# Redesigning a nanobody against a bacterial phosphatase domain protein

The target was a bacterial tyrosine specific protein phosphatases domain-containing protein.

Target sequence: MRQPKWVKKGLLARSNRPGYPDRDVSLETVDEWIDRVKEMGIKSIICLLTDEQLEYYAGVPGGLIERYRQRGLTVKHIPITDPAHDPQGWRELEESLDLIYRAFECLPKPVLVHCSAGIDRTGEAIRYIMERSGVKPPRNTKGR

Starting nanobody, numbered sequentially along the chain: EVQLVESGGGLVQAGGSLRLSCVASGITIENSFMAWYRQPPGNERDWVATIDGTETAYADSVKGRFTVSRDNAKNTLYLQMNSLEPEDTATYYCWDIDRNIWGQGTLVTVSS

Here is the predicted structure of the unmutated complex.
Amino acid sequence: MRQPKWVKKGLLARSNRPGYPDRDVSLETVDEWIDRVKEMGIKSIICLLTDEQLEYYAGVPGGLIERYRQRGLTVKHIPITDPAHDPQGWRELEESLDLIYRAFECLPKPVLVHCSAGIDRTGEAIRYIMERSGVKPPRNTKGR
Amino acid sequence: EVQLVESGGGLVQAGGSLRLSCVASGITIENSFMAWYRQPPGNERDWVATIDGTETAYADSVKGRFTVSRDNAKNTLYLQMNSLEPEDTATYYCWDIDRNIWGQGTLVTVSS
Repeated sequence: MRQPKWVKKGLLARSNRPGYPDRDVSLETVDEWIDRVKEMGIKSIICLLTDEQLEYYAGVPGGLIERYRQRGLTVKHIPITDPAHDPQGWRELEESLDLIYRAFECLPKPVLVHCSAGIDRTGEAIRYIMERSGVKPPRNTKGR
Repeated sequence: EVQLVESGGGLVQAGGSLRLSCVASGITIENSFMAWYRQPPGNERDWVATIDGTETAYADSVKGRFTVSRDNAKNTLYLQMNSLEPEDTATYYCWDIDRNIWGQGTLVTVSS
């Protein structure tokens, strides 16, 4: 179970989705998860759930993403097909890694990344962010 | 060719205001995921503000003083900077995050 936890304290965290593995998640469950995340000091969420997986939060007024925003979190939604359900998800994930890293760069820190189980999509996203964080981003043509 | 071109930088006194523009050509930036960054002299670049569709976010150091906005008709991203401080002195860059395209930067100098 991939509850919210630090990958790099004060900078990057990871988790499974609120209420995992339930597919009919209450507002109370979502708000408890958000309380935990905010207690860690998280400012932003990168959410990798598909639109279909967001349907698990039909019981949350306005949906999961809007609830994050209402609770004061900045959110970037980058939907990626779940590789556990469709192997095309691995290709989509690979093609999205640069965008995920760029989102990490330009969102208020600390940032939490989550998918459904917090394993496949989140694991690769975290690995890529950690690898790229050791390399300075491109600057102007002079290269820094 | 696709370009982002910043303008509106210059010398301004502390407490003053300035509006930066980032004009896009070769692409349409409507609803694009974009940001402003700045690089103070002799330092690393710092994130300033992000816009994604209509959602905005700001670095703590500029929150309440700076506003990012977009004019789709002019294909232009703006940064309205109010209550400027000497610590805001930097070269300001716009960035199309979706396409990974940077502008050339515009220098803002804030004097006492």

All structures and binding effects described here are computed predictions, and none was measured in an experiment.

## 1. D52F/E55L

The first variant, D52F/E55L in CDR2, was predicted to be deleterious. In the parent sequence, Asp52 formed a salt bridge with the target's Lys76, and Glu55 formed another with its Arg69. The variant could not be placed on the target with confidence, plausibly because two basic side chains had lost their acidic partners to hydrophobic ones.

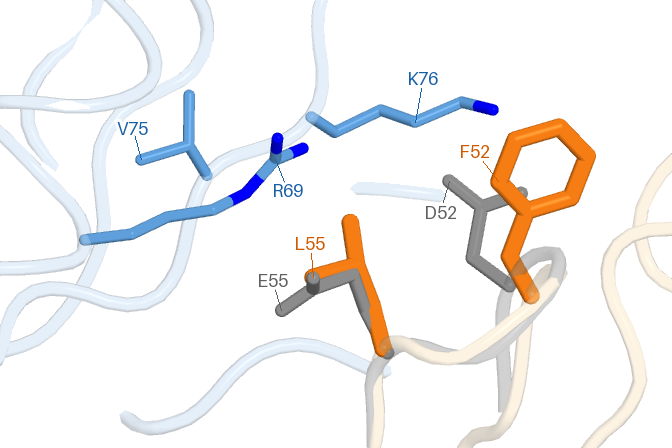
D52F/E55L laid onto the parent's pose, with old side chains in gray, new ones in orange and target residues Arg69, Val75 and Lys76 in blue. In every panel, a dashed line is a polar contact in that particular model; the text goes by what most predictions agree on, which may be fewer bonds.

## 2. E55D/A57L

Combining E55D with A57L, also in CDR2, gave a predicted loss. Aspartate kept the charge that had paired with the target's Arg69 but shortened its reach, while leucine added bulk where Ala57 had rested against the target's Pro108. No reliable binding mode emerged to show which change mattered.

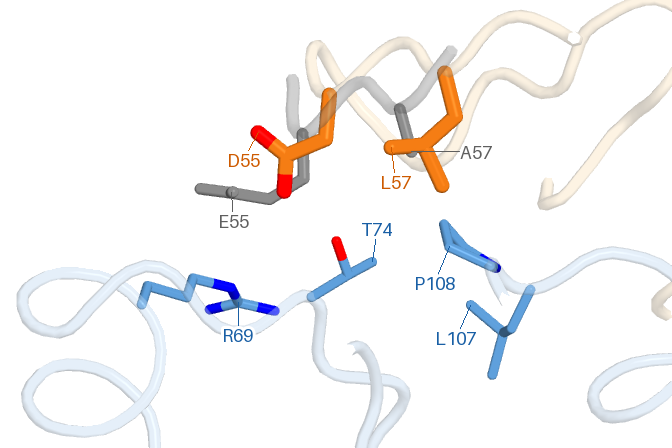
E55D/A57L with target residues Arg69, Thr74, Leu107 and Pro108.

## 3. E55Y/N100W

E55Y/N100W put aromatic rings into CDR2 and CDR3 and was expected to hurt. Tyrosine could not reproduce the salt bridge from Glu55 to the target's Arg69, and tryptophan needed much more room than Asn100 had occupied against the target's Arg102. Either might explain why the modelled complex became uncertain.

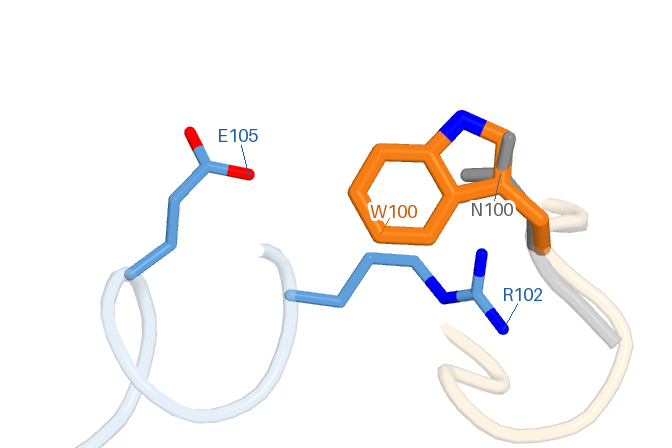
N100W laid onto the parent's pose, beside target residues Arg102 and Glu105.

## 4. F33M

The single CDR1 substitution F33M was predicted to be deleterious. Phe33 had spanned two parts of the target, touching Lys76 on a strand and Leu99 and Ala103 on a helix. With methionine, the nanobody had no well-defined placement, suggesting that this particular arrangement of the interface relied on the ring.

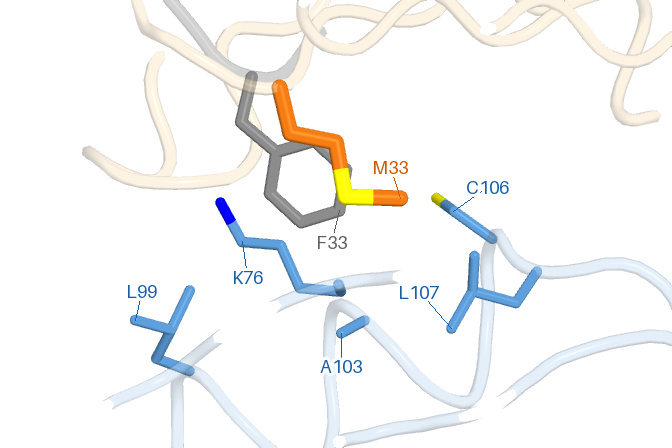
F33M among target residues Lys76, Leu99, Ala103, Cys106 and Leu107.

## 5. T50Y/N100L

A predicted loss followed from T50Y/N100L. Thr50 in CDR2 had made a hydrogen bond to the backbone of the target's Cys106, and Asn100 in CDR3 had lain against its Arg102. Tyrosine holds its hydroxyl much farther out than threonine and probably could not keep that bond, but there was no trustworthy structure to confirm this, and Leu100 may have contributed.

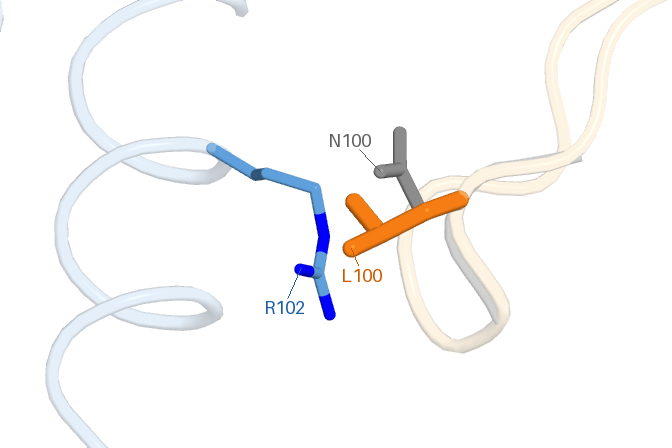
N100L superimposed on the parent's pose, next to the target's Arg102.

## 6. F33W

Enlarging the CDR1 ring with F33W was expected to hurt. Tryptophan preserved aromatic character where Phe33 had met the target's Lys76, Leu99 and Ala103, yet the variant found no convincing fit. The larger indole may have been a poor match for that space.

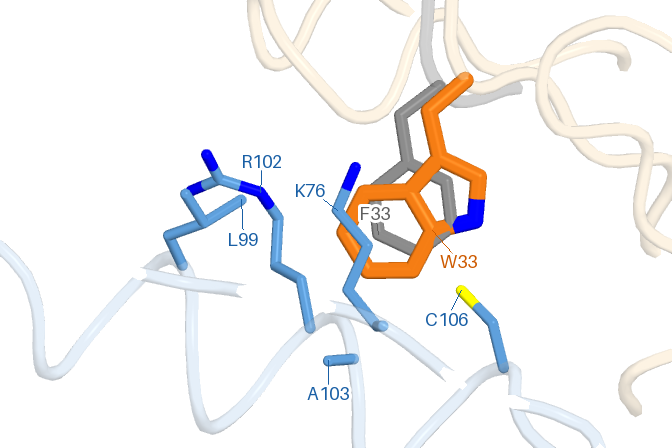
F33W with target residues Lys76, Leu99, Arg102, Ala103 and Cys106.

## 7. I97T/D98K

In CDR3, I97T/D98K was predicted to be deleterious. Both original residues had hydrogen-bonded through their backbones to the target's Arg102, and Ile97 had also packed against that arginine and the target's Cys106. The variant's position was unresolved. Less hydrophobic surface at 97, or a positive charge at 98 near the arginine, could have unsettled the loop.

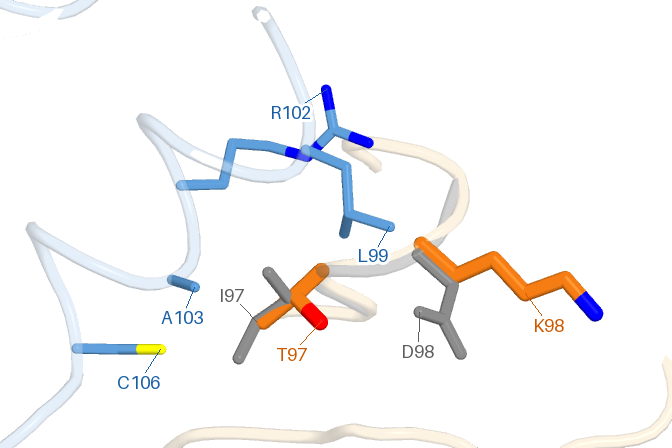
I97T/D98K laid onto the parent's pose, with target residues Leu99, Arg102, Ala103 and Cys106.

## 8. A35I

A35I, at the end of CDR1, produced a predicted loss. Ala35 had only grazed the target's Cys106, and with isoleucine there was no dependable model of the complex. A light contact does not necessarily mean spare room, and the branched side chain may have crowded its neighbors.

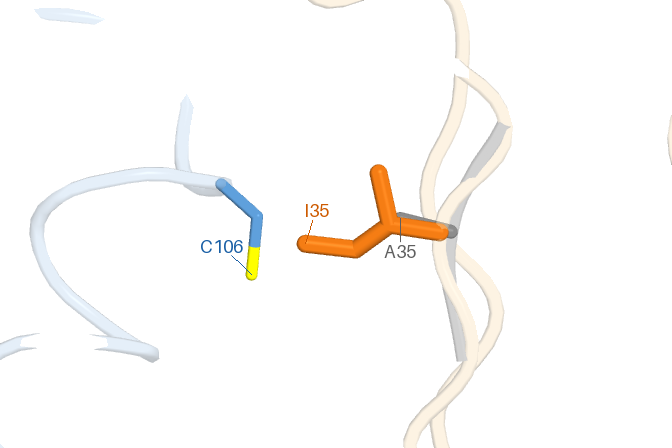
A35I superimposed on the parent's pose, near the target's Cys106.

## 9. E55D/I97F

E55D/I97F brought a large predicted gain and became the parent sequence. The nanobody shifted on the target. Where Ile97 had engaged the target's Arg102 and Cys106, Phe97 packed against its Lys76, Ile78, Leu99 and Ala103, a largely aliphatic surface well suited to a phenyl ring. Asp55 gave up the salt bridge to the target's Arg69 and made no lasting contact.

Elsewhere, the binder's Phe33 traded the target's Ala103 for Leu107, and framework Tyr37 gained packing with the target's Arg102 and a hydrogen bond to its Glu105. The binder's Trp47 and Ala57 both left the target's Pro108. The new ring is a tempting explanation, but neither substitution was tested alone.

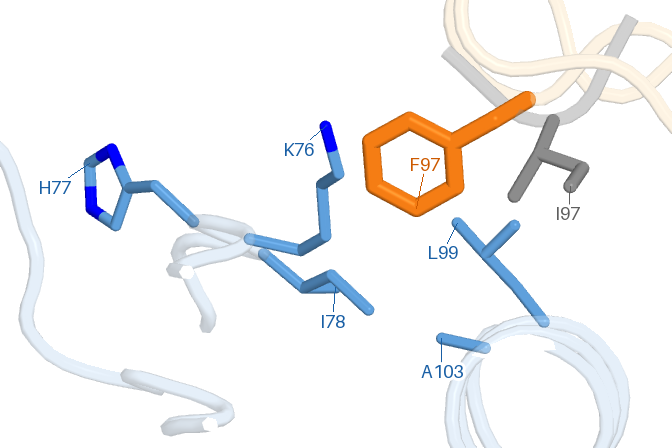
I97F with the old binder laid onto the new pose, among target residues Lys76, His77, Ile78, Leu99 and Ala103.

## 10. N100S

Shortening a CDR3 side chain with N100S was predicted to be strongly deleterious. In the shifted parent, Asn100 lay against the target's Leu99. Serine may have been too short to keep that contact, although this alone hardly explains why the whole binding mode became uncertain.

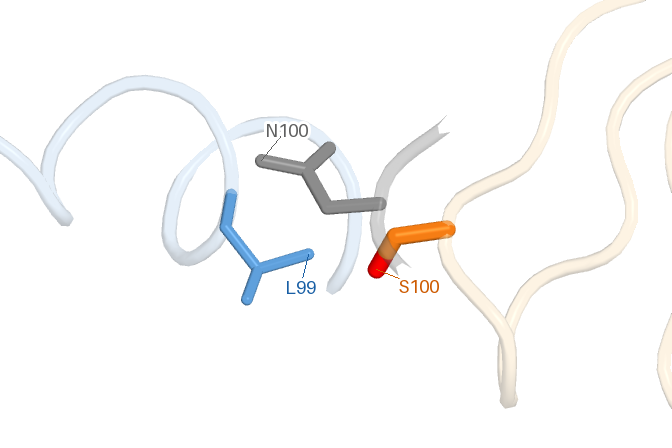
N100S beside the target's Leu99.

## 11. A57F

A57F in CDR2 was expected to help, and it was carried forward. Ala57 had no persistent partner in the parent, whereas Phe57 reached the target's Thr74 and Pro108. Aromatic rings pack well against proline, which may account for the gain. The nanobody moved again, and its framework Glu44 lost a salt bridge with the target's Arg132.

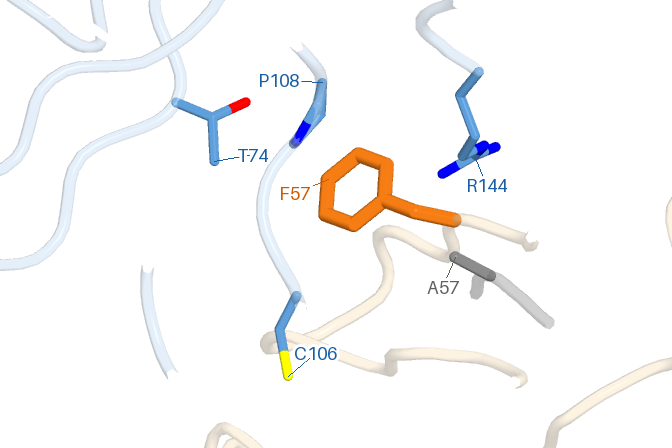
A57F with target residues Thr74, Cys106, Pro108 and Arg144.

## 12. F97L

The CDR3 substitution F97L led to a large predicted loss. Phe97 had packed against the target's Lys76, Ile78 and Leu99. Leu97 kept Lys76, added a hydrogen bond to it from its own backbone and touched the target's Ala103, but let go of Ile78 and Leu99.

As the nanobody repositioned, its Phe33 and Asp52 both lost the target's Lys76, and framework Trp102 lost the target's Arg102. The cost therefore seemed to be spread across the interface.

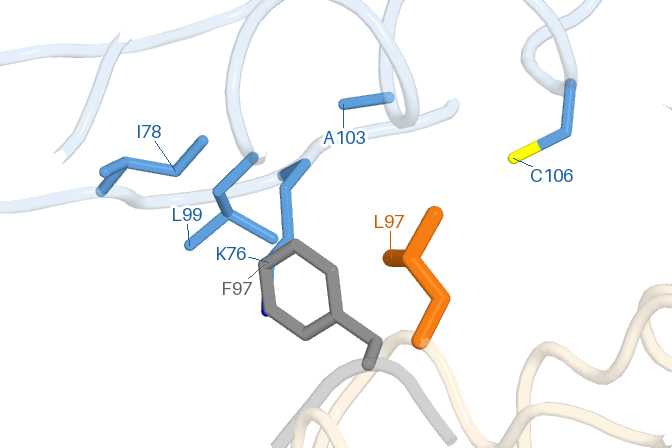
F97L among target residues Lys76, Ile78, Leu99, Ala103 and Cys106.

## 13. F33M

Tried on the current parent sequence, F33M was predicted to be beneficial and was kept. Met33 retained the ring's contacts with the target's Lys76 and Cys106 but not Leu107, and the binder's Phe57 lost the target's Thr74. These losses do not explain a gain.

The same substitution had been unfavorable in variant 4. One possible difference is that Phe97 now covered the target's Leu99, leaving less need for a ring at binder position 33.

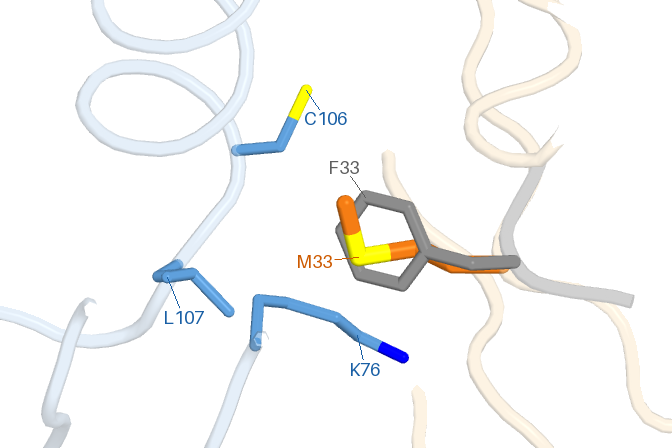
F33M with target residues Lys76, Cys106 and Leu107.

## 14. M33I/T50A

M33I/T50A was expected to hurt badly. Met33 and Thr50 had both touched the target's Cys106, with Met33 also reaching its Lys76. Alanine removed the hydroxyl suited to hydrogen bonding with the Cys106 backbone, while isoleucine replaced a flexible chain with a shorter, branched one. No credible complex was obtained, and either change could have been responsible.

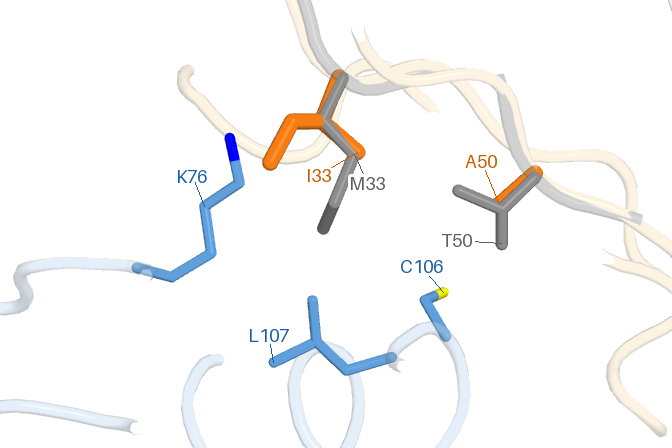
M33I/T50A laid onto the parent's pose, with target residues Lys76, Cys106 and Leu107.

## 15. W95M/F97L

Replacing two CDR3 aromatics through W95M/F97L gave a predicted gain and a new parent sequence. Trp95 had covered the target's Leu99, Arg102 and Cys106, of which Met95 kept only Arg102. Leu97 left the target's Lys76, Ile78 and Leu99 for its Cys106. The salt bridge to Lys76 passed from the binder's Asp52 to its Asp98, while Met33 picked up the target's Leu107 and Phe57 regained its Thr74.

F97L alone had been strongly unfavorable in variant 12. Removing the bulky tryptophan may have opened a place for leucine beside Cys106, though the parent had also acquired Met33 in between, so W95M cannot take sole credit.

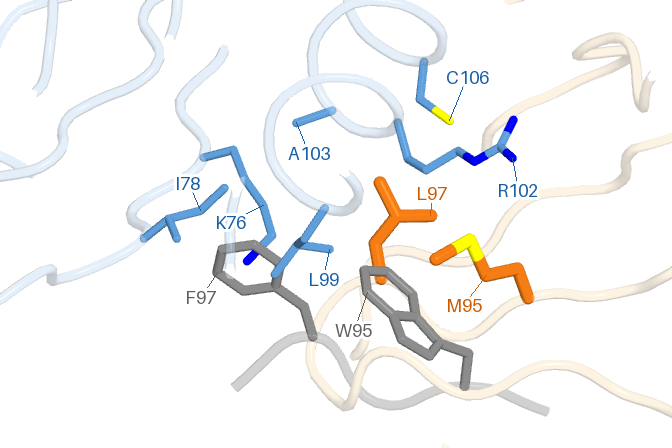
W95M/F97L among target residues Lys76, Ile78, Leu99, Arg102, Ala103 and Cys106.

## 16. F57W/L97D

F57W/L97D was predicted to be highly deleterious. Phe57 had fitted against the target's Thr74 and Pro108, and Leu97 against its Cys106. The variant had no clear docking position. Burying a carboxylate at a hydrophobic contact is usually costly and offers one explanation, although the larger ring at 57 may also have fitted poorly.

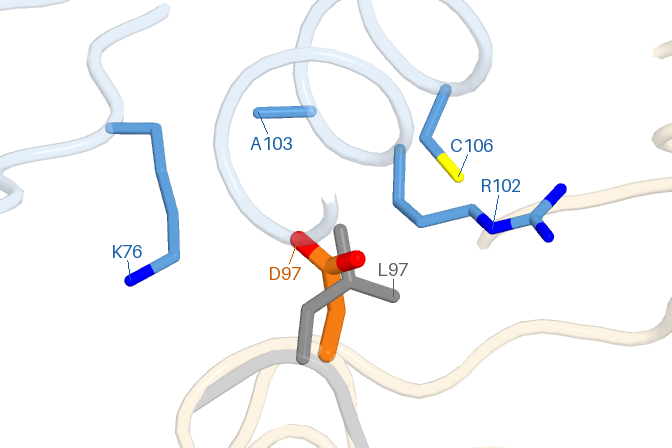
L97D superimposed on the parent's pose, with target residues Lys76, Arg102, Ala103 and Cys106.

## 17. D52Q

D52Q in CDR2 was predicted to be neutral, so the parent sequence was retained. Asp52 by now only brushed the target's Thr74, and Gln52 made a hydrogen bond to the backbone of its Val75. The charge was probably dispensable because the binder's Asp98 had taken over the target's Lys76, and a new hydrogen bond often does little more than replace one to water.

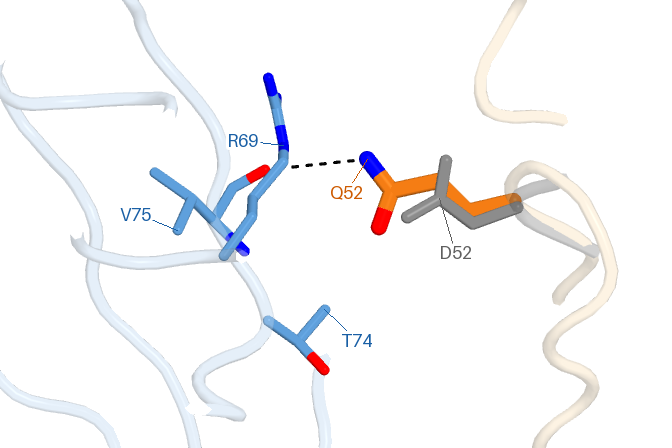
D52Q with target residues Arg69, Thr74 and Val75.

## What this target wants from a binder

The best design was variant 15, which carried F33M/E55D/A57F/W95M/I97L relative to the start. It showed a large predicted gain over that sequence and had a confidently modelled interface.

Final sequence: EVQLVESGGGLVQAGGSLRLSCVASGITIENSMMAWYRQPPGNERDWVATIDGTDTFYADSVKGRFTVSRDNAKNTLYLQMNSLEPEDTATYYCMDLDRNIWGQGTLVTVSS

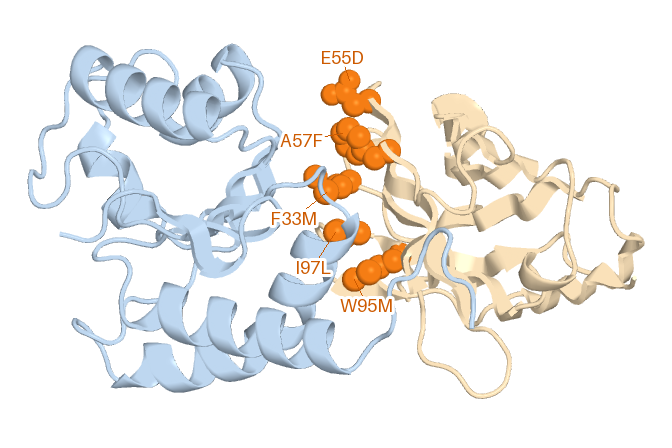
The whole final complex, with the target in pale blue, the binder in pale orange and side chains that differ from the start as orange spheres.

The predictions favored a binder that surrounded the target's Cys106 and the helix leading to it. Trp47, Tyr37, Thr50 and Leu97 of the binder all packed against this cysteine, with Thr50 hydrogen-bonding to its backbone and Tyr37 to the neighboring Glu105. The binder's Tyr37, Met95 and Trp102 lay against the target's Arg102, and Asn100 against its Leu99. Of these, Tyr37, Trp47 and Trp102 were framework residues that were never varied, so their importance is inferred from contacts alone.

Around that core, the favored binder had phenylalanine at 57 for the target's Thr74 and Pro108, flexible methionine at 33 for its Lys76 and Leu107, and an acidic partner for Lys76, ultimately Asp98. Binder positions 95 and 97 appeared to work as a hydrophobic pair, with methionine and leucine preferred together. Position 52 accepted glutamine once its salt bridge had moved, and a bridge to the target's Arg69 was not required.

The predictions argued against serine at binder position 100, leucine at 97 alongside Trp95 and Phe33, and, in the starting pose, extra bulk at 33 or 35. Variants that replaced Thr50 or made 97 polar also lost ground, though each carried a second substitution. These preferences depended on the surrounding interface: methionine at 33 was disfavored in the starting nanobody and favored after the pose had shifted.